The residue that stood out at this site was a glutamate, projecting from a helix beside a largely hydrophobic strand. It belonged to our target, a type IV Mrr restriction endonuclease domain-containing protein from unclassified Syntrophaceae. Every structure and effect you will hear about was computed, and none was confirmed by experiment.

Here is the target: MREAMTEAEIHRLGVQIIRDELEREGWSILDINVNPKINPQIIARKNGTLGHVLIRTACHPKKGRIEDDYIIARCLEHASQLRAVCFFAGVRVSHAEASIRGEEQYMGTPIRGEGILVAYSGLEELRPEAVMTARGI

And here is the 90-residue minibinder we started from: MNIYLIIPLPDEIREEMREMGLDPEIDYIVLYWNDDDPDSPSIVYIDHFLPDDPNPGEDYTEEQRKVIEIVRRFFEENRENFLELYRRLL

Predicted complex (target, then binder):
Amino acid sequence: MREAMTEAEIHRLGVQIIRDELEREGWSILDINVNPKINPQIIARKNGTLGHVLIRTACHPKKGRIEDDYIIARCLEHASQLRAVCFFAGVRVSHAEASIRGEEQYMGTPIRGEGILVAYSGLEELRPEAVMTARGI
Amino acid sequence: MNIYLIIPLPDEIREEMREMGLDPEIDYIVLYWNDDDPDSPSIVYIDHFLPDDPNPGEDYTEEQRKVIEIVRRFFEENRENFLELYRRLL
């Protein structure tokens, strides 16, 4: 029986991909947590900079995003207390073969043991402006 | 944009590895590229969705080069589809 990947499996994959990306970019990984309710997911250091990385995944056509601004504000405060920079990585996951064939209705359902396509457009530094609501938006 | 295409190790490649005496412990092949030019993918072997060694400047064994060539040929046969997928993910 072909079975869809769970949200937890998809999130774990996204965290693993971002860890590998960070290591390739020269970051030393200090801590990893695959639970999206425990932020940050990755703590890493590069050239004296301590980074707290929030990671969210979603299936095609959606892209991972942080649930609400309160989470961002809390993570910024925590990172500031530790003199860390806070980053966000939004990840999109899709079924690879369906994507190659253009089968839109199946692209958003990755299957265990089948090809997976993961897209990621880089770390976004989170700043206090990210939690402002009516101002300047 | 960084794109990772994670595919199950094709049966043909798995059989060829066995003929060469290689252990097919890897479950997936990852094609990775991080610029606007998909002609320069990094080809890695992963166990459990993790990249292996992505250092393309290293000398590979003849057996490793043969496996890499098969995977590279797979990429070449699907190049336009990979470009289209890249544009859709934007």

The binder's first strand paired with the target's, its Asn2, Tyr4 and Ile6 making backbone hydrogen bonds to Tyr120, Val118 and Ile116. Asn2 and Tyr4 also hydrogen-bonded to that glutamate, Glu21. From the binder's second helix, Leu85 and Leu89 reached the target's Ile100 and Leu117. At each step, a script altered the best design so far, which I'll call the reference.

We began with p.Met1Tyr, where the binder's methionine lay against the target's Ala119 and Ser121. Carrying it, the binder was predicted to attach about as firmly as before, so the reference stood. Tyrosine kept only Ser121, suggesting some tolerance at this chain end.

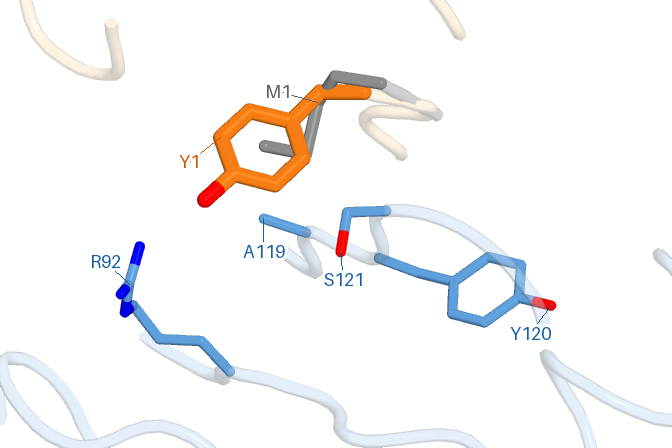
Here is p.Met1Tyr near the target's Ala119, Tyr120 and Ser121, with the old side chain gray, the new one orange and target residues blue. Only one of the repeated predictions is pictured each time, with dashes for its possible hydrogen bonds; a bond that most other predictions lack is treated as absent in the text.

Next came p.Asn81Glu, at a second-helix position with no lasting target contact. This variant was no different from the reference in predicted binding, and was set aside. The glutamate found no partner either.

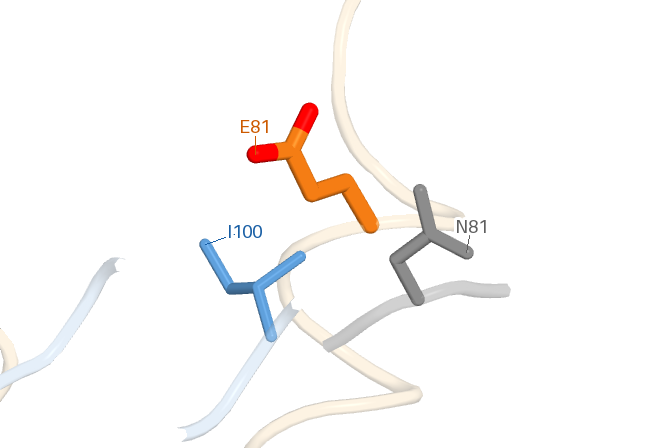
The p.Asn81Glu change is overlaid near the target's Ile100.

Then p.Leu50Asp replaced a loop leucine that had no stable hold on the target. The change was predicted to be neutral and was not kept. The variant's placement was uncertain, so I can't interpret its contacts.

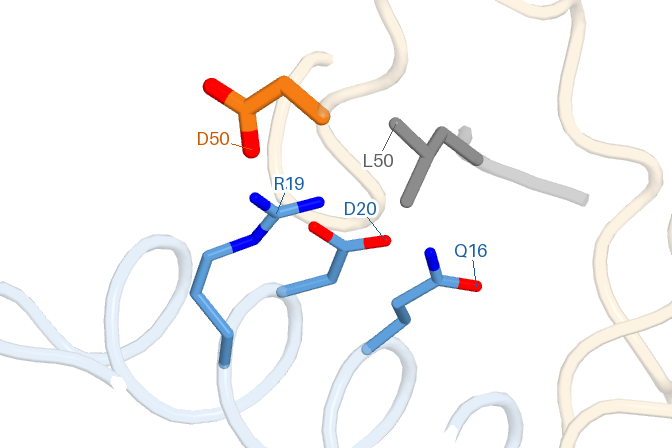
Here p.Leu50Asp is laid onto the earlier pose, by the target's Gln16, Arg19 and Asp20.

With p.Leu90Phe we moved to the binder's C-terminal residue, also without a regular contact. The binder was expected to hold on about equally well, and the reference stayed. The ring likewise remained clear of the target.

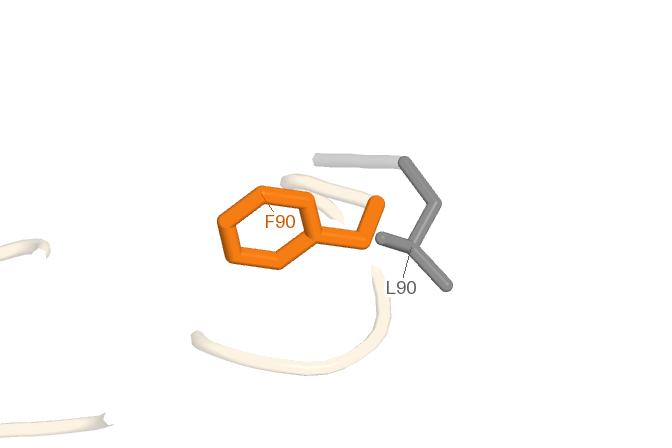
This overlay shows p.Leu90Phe, with no target residue close enough to draw.

The following step combined p.Ser42Arg and p.Leu85Met. The loop serine had no consistent contact, while the leucine touched the target's Ile100. This variant was a far stronger predicted binder and became the reference. Arg42 made no settled contact, but Met85 reached both Ala96 and Ile100. Flexible methionine may fit that hydrophobic patch better, though neither change was tried alone, so neither gets the credit.

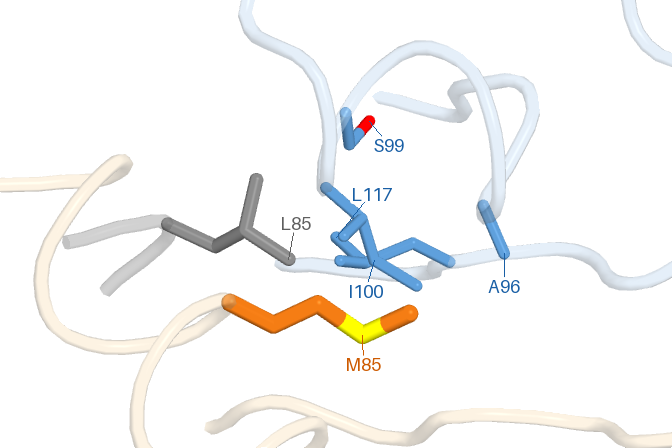
Here p.Leu85Met appears among the target's Ala96, Ser99, Ile100 and Leu117.

We returned to the unengaged loop leucine with p.Leu50Phe. This was predicted to benefit binding, and was carried forward. Phenylalanine made no lasting contact itself, but the binder's Val44 now met the target's Arg24. Perhaps the ring repositioned the loop, which aspartate might not have done.

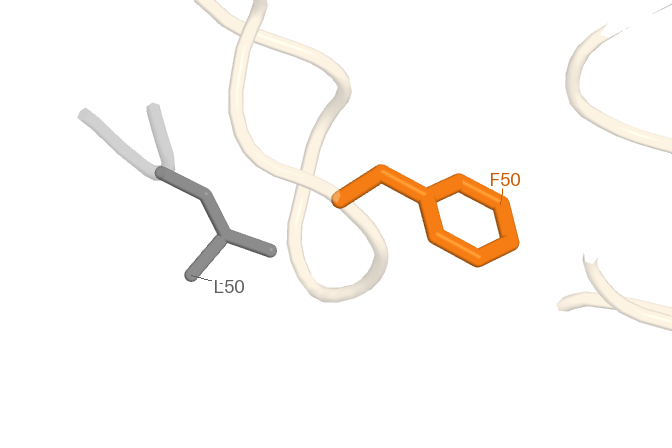
This overlay shows p.Leu50Phe, with no target residue in range.

Then p.Val44Tyr replaced that valine resting against the target's Arg24. The binder was predicted to attach far less firmly, so valine stayed. Tyrosine still touched Arg24, but the binder's Tyr4 lost its close fit against Glu21. The larger side chain may have crowded this corner.

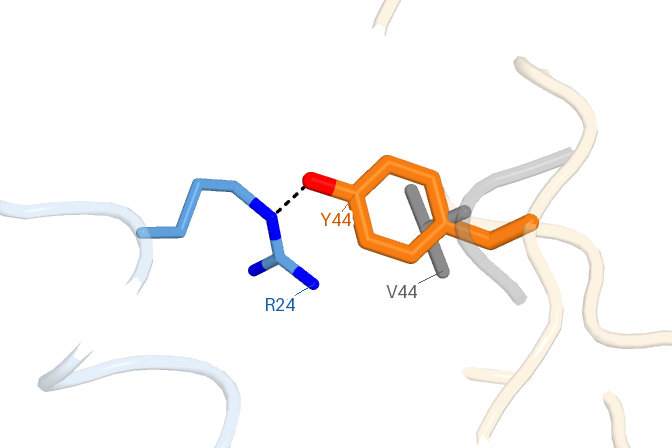
Here is p.Val44Tyr beside the target's Arg24.

Next, p.Glu84Arg reversed the charge of a helix residue that only grazed the target's Ile100. The variant was a weaker predicted binder and was dropped. Arginine found no regular partner, and neighbouring Met85 lost the target's Glu97, so the helix may have sat less snugly.

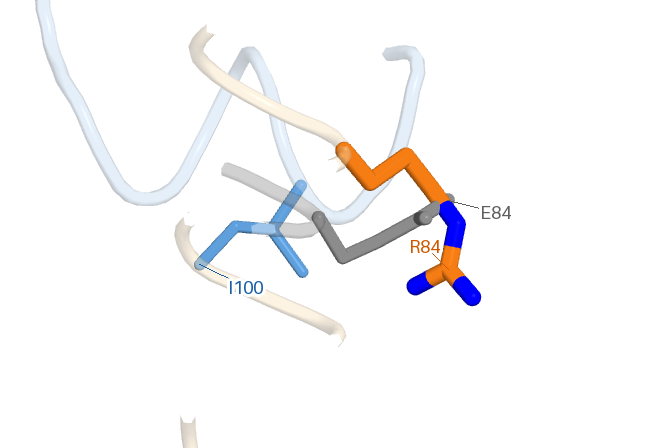
Here is p.Glu84Arg near the target's Ile100.

In the binder's first strand, p.Leu5Tyr replaced a leucine lying against the target's Leu117. It was predicted to be highly detrimental and was discarded. Tyrosine touched Ala96 and Gly115 instead, probably giving up a well-matched aliphatic contact for an awkward fit.

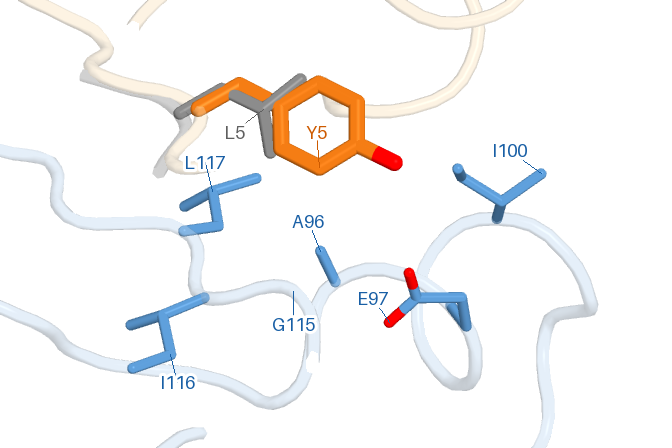
Here p.Leu5Tyr is shown with the target's Ala96, Gly115 and Leu117.

With p.Val44Gln we revisited the valine beside the target's Arg24. The binder was expected to attach much less firmly, and valine again remained. Glutamine hydrogen-bonded to Arg24, yet the binder's Met1 lost Tyr120. Both replacements were longer and more polar than valine, so I infer that something compact and nonpolar suited this spot.

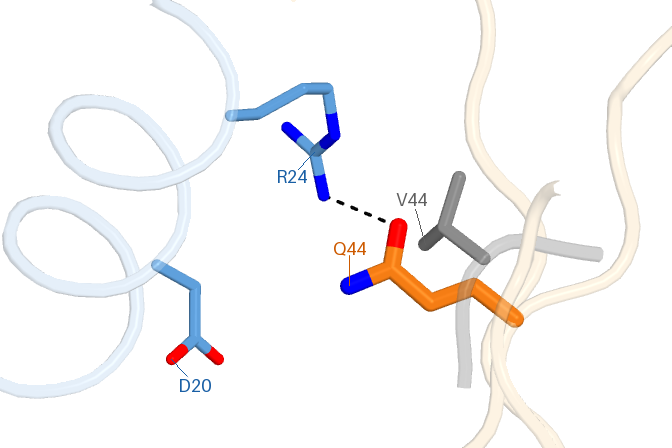
Here is p.Val44Gln with the target's Asp20 and Arg24.

In the same loop, p.Ile46Pro replaced an isoleucine with no persistent target contact. This variant was a stronger predicted binder and took over as the reference. Proline made no contact either, and the binder's Ile6 no longer nestled against Ile116. Proline can stiffen a loop, but the contacts don't explain the gain.

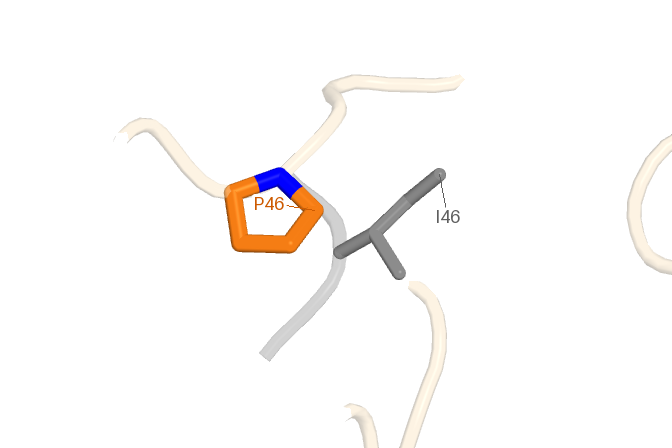
This view shows p.Ile46Pro, with no target residue near enough to include.

Then came p.Met1His, where methionine now leaned on the target's Ala119 and Tyr120. It was predicted to harm binding greatly and was not kept. Histidine only brushed Tyr120 and Ser121. The binder's Pro8 gained Gly113, but Asn2 lost its fit against Tyr120, Arg88 its hydrogen bond to Ser99, and Leu89 its contact with His60. Tyrosine had been tolerated in an earlier background, so polarity seems a likelier cause than size.

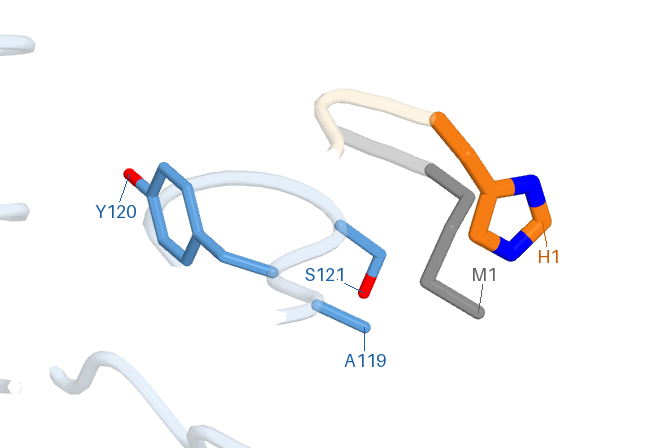
Here is p.Met1His beside the target's Ala119, Tyr120 and Ser121.

Next door, p.Asn2Ile replaced the asparagine that hydrogen-bonded to the target's Glu21 and lay along Tyr120. The binder was predicted to attach more firmly, giving us a new reference. Isoleucine kept the backbone bond to Tyr120 and pressed against both residues. The binder's Tyr32 now touched and hydrogen-bonded to Glu21, although Ile6 lost Leu13. Plausibly, a strand-favoring hydrophobic residue improved the fit while the glutamate found another donor.

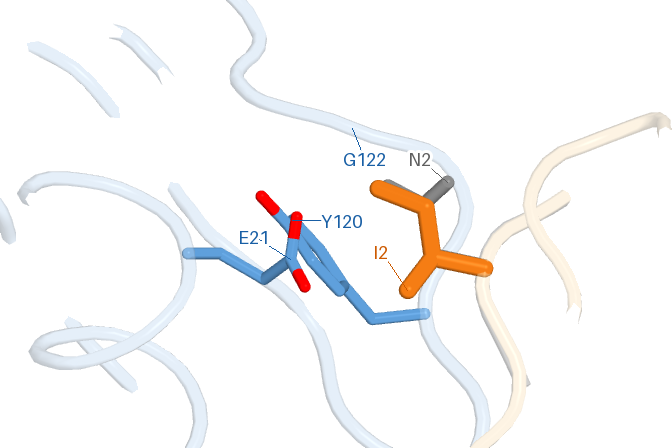
Here is p.Asn2Ile with the target's Glu21, Tyr120 and Gly122.

Further along, p.Ile6Val shortened a residue whose backbone bonded to the target's Ile116. The variant was a far weaker predicted binder, so isoleucine stayed. The backbone bond survived, while the binder's Arg88 slipped away from Ser99. Those contacts hardly account for so large an effect.

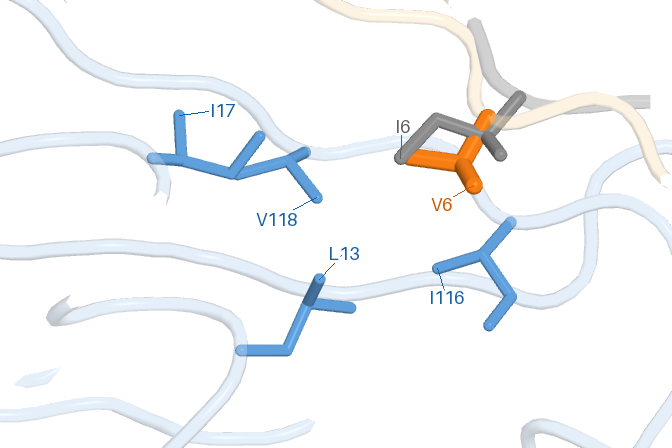
Here p.Ile6Val is shown with the target's Leu13, Ile17, Ile116 and Val118.

Then p.Met85Lys replaced the methionine spanning the target's Ala96, Glu97 and Ile100. It was predicted to be very damaging and was set aside. Lysine retained only Ile100. The binder's Ile6 regained Leu13, but Ile3, Tyr4 and Glu84 lost their fit against Ala119, Glu21 and Ile100, respectively. A charge probably suited this mostly nonpolar patch poorly, even with Glu97 nearby.

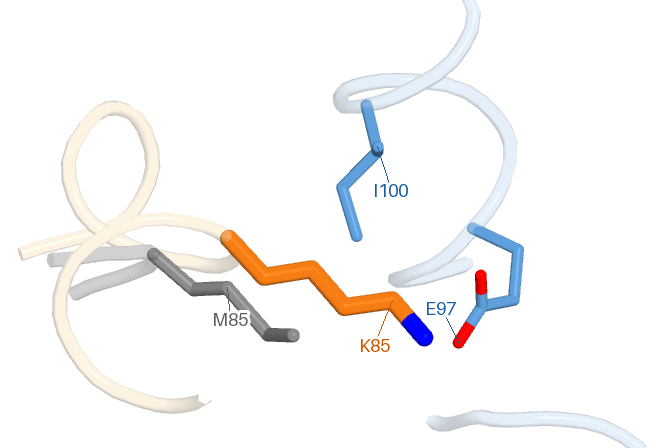
The p.Met85Lys change is overlaid by the target's Glu97 and Ile100.

Another step paired p.Leu5Ala with p.Ile7Gly. The leucine rested on the target's Leu117, and the isoleucine skimmed Ala96, Glu97 and Gly115. Carrying both, the binder was expected to attach far less firmly, and the reference stood. The variant could not be placed reliably. Losing hydrophobic bulk and adding flexible glycine could each undermine the strand, and we can't separate them.

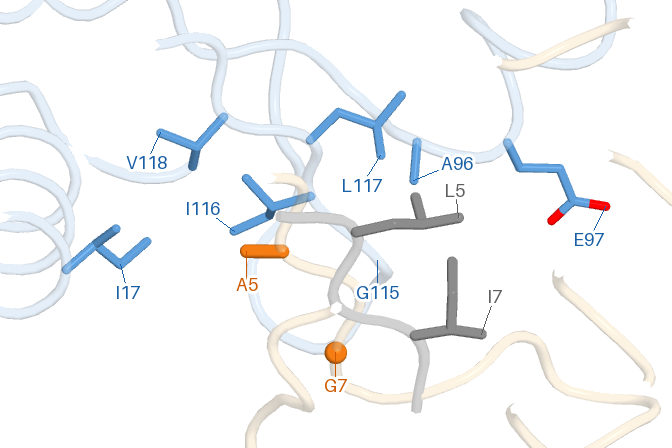
Here p.Leu5Ala and p.Ile7Gly appear along the target's Gly115 to Val118.

Then p.Pro51Ser replaced a loop proline with no sustained target contact. This variant was a much weaker predicted binder and was discarded. Serine made a backbone hydrogen bond to the target's Arg19, and the binder's Ile6 regained Leu13. However, Tyr4 lost its fit against Glu21, and Tyr32 lost that glutamate altogether. A looser loop may have unsettled those tyrosines.

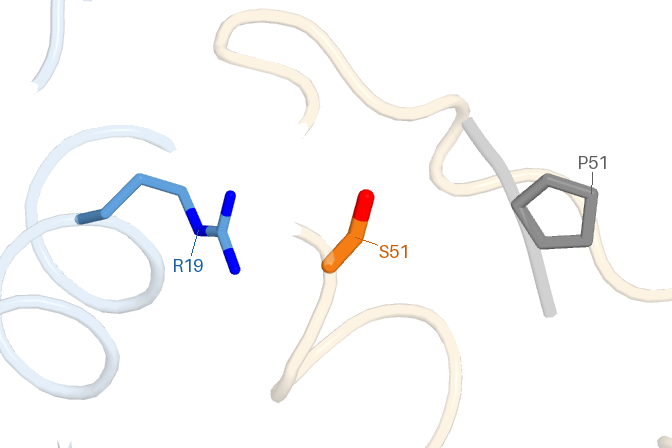
The p.Pro51Ser change is overlaid beside the target's Arg19.

The best design therefore carried p.Asn2Ile, p.Ser42Arg, p.Ile46Pro, p.Leu50Phe and p.Leu85Met. It was predicted to bind far better than the starting design, with a confidently modelled interface.

Here is its sequence: MIIYLIIPLPDEIREEMREMGLDPEIDYIVLYWNDDDPDSPRIVYPDHFFPDDPNPGEDYTEEQRKVIEIVRRFFEENRENFLEMYRRLL

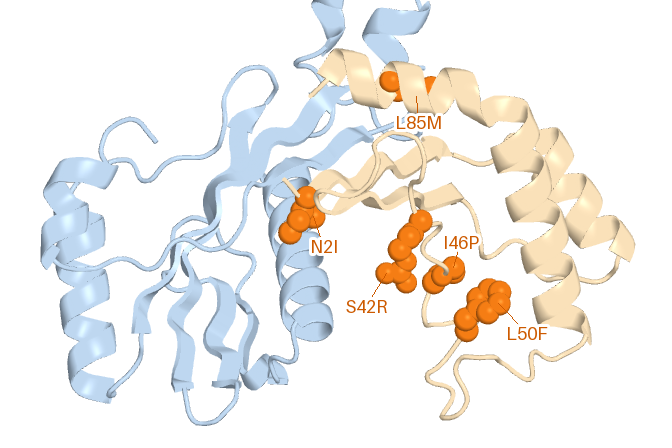
The whole final complex shows the target in pale blue and the binder in pale orange, with changed side chains as orange spheres.

So what did this target want? The predictions favored a binder strand paired with the target's Ile116, Val118 and Tyr120, with hydrophobic side chains along it: methionine at binder position 1, isoleucine at 2 and 6, and leucine at 5 against Leu117. The binder's Tyr4 and Tyr32 supplied hydrogen bonds to the target's Glu21. On the binder's helix, Met85 covered Ala96 and Ile100, Arg88 bonded to Ser99, and Leu89 sat among His60, Met107 and Leu117. Those tyrosines, Arg88 and Leu89 were never varied, so their roles rested on the modelled contacts alone.

In the binder's loop, the predictions favored compact Val44, Phe50 and prolines at 46 and 51, although none held a steady target contact in the final model. Arg42 lay near the like-charged Arg24 of the target, so I wouldn't assume it helped. The predictions argued against histidine at binder position 1, positive charges at 84 or 85, tyrosine at 5, longer polar residues at 44, and trimming the strand's side chains. They also showed that a new hydrogen bond need not help when existing contacts give way.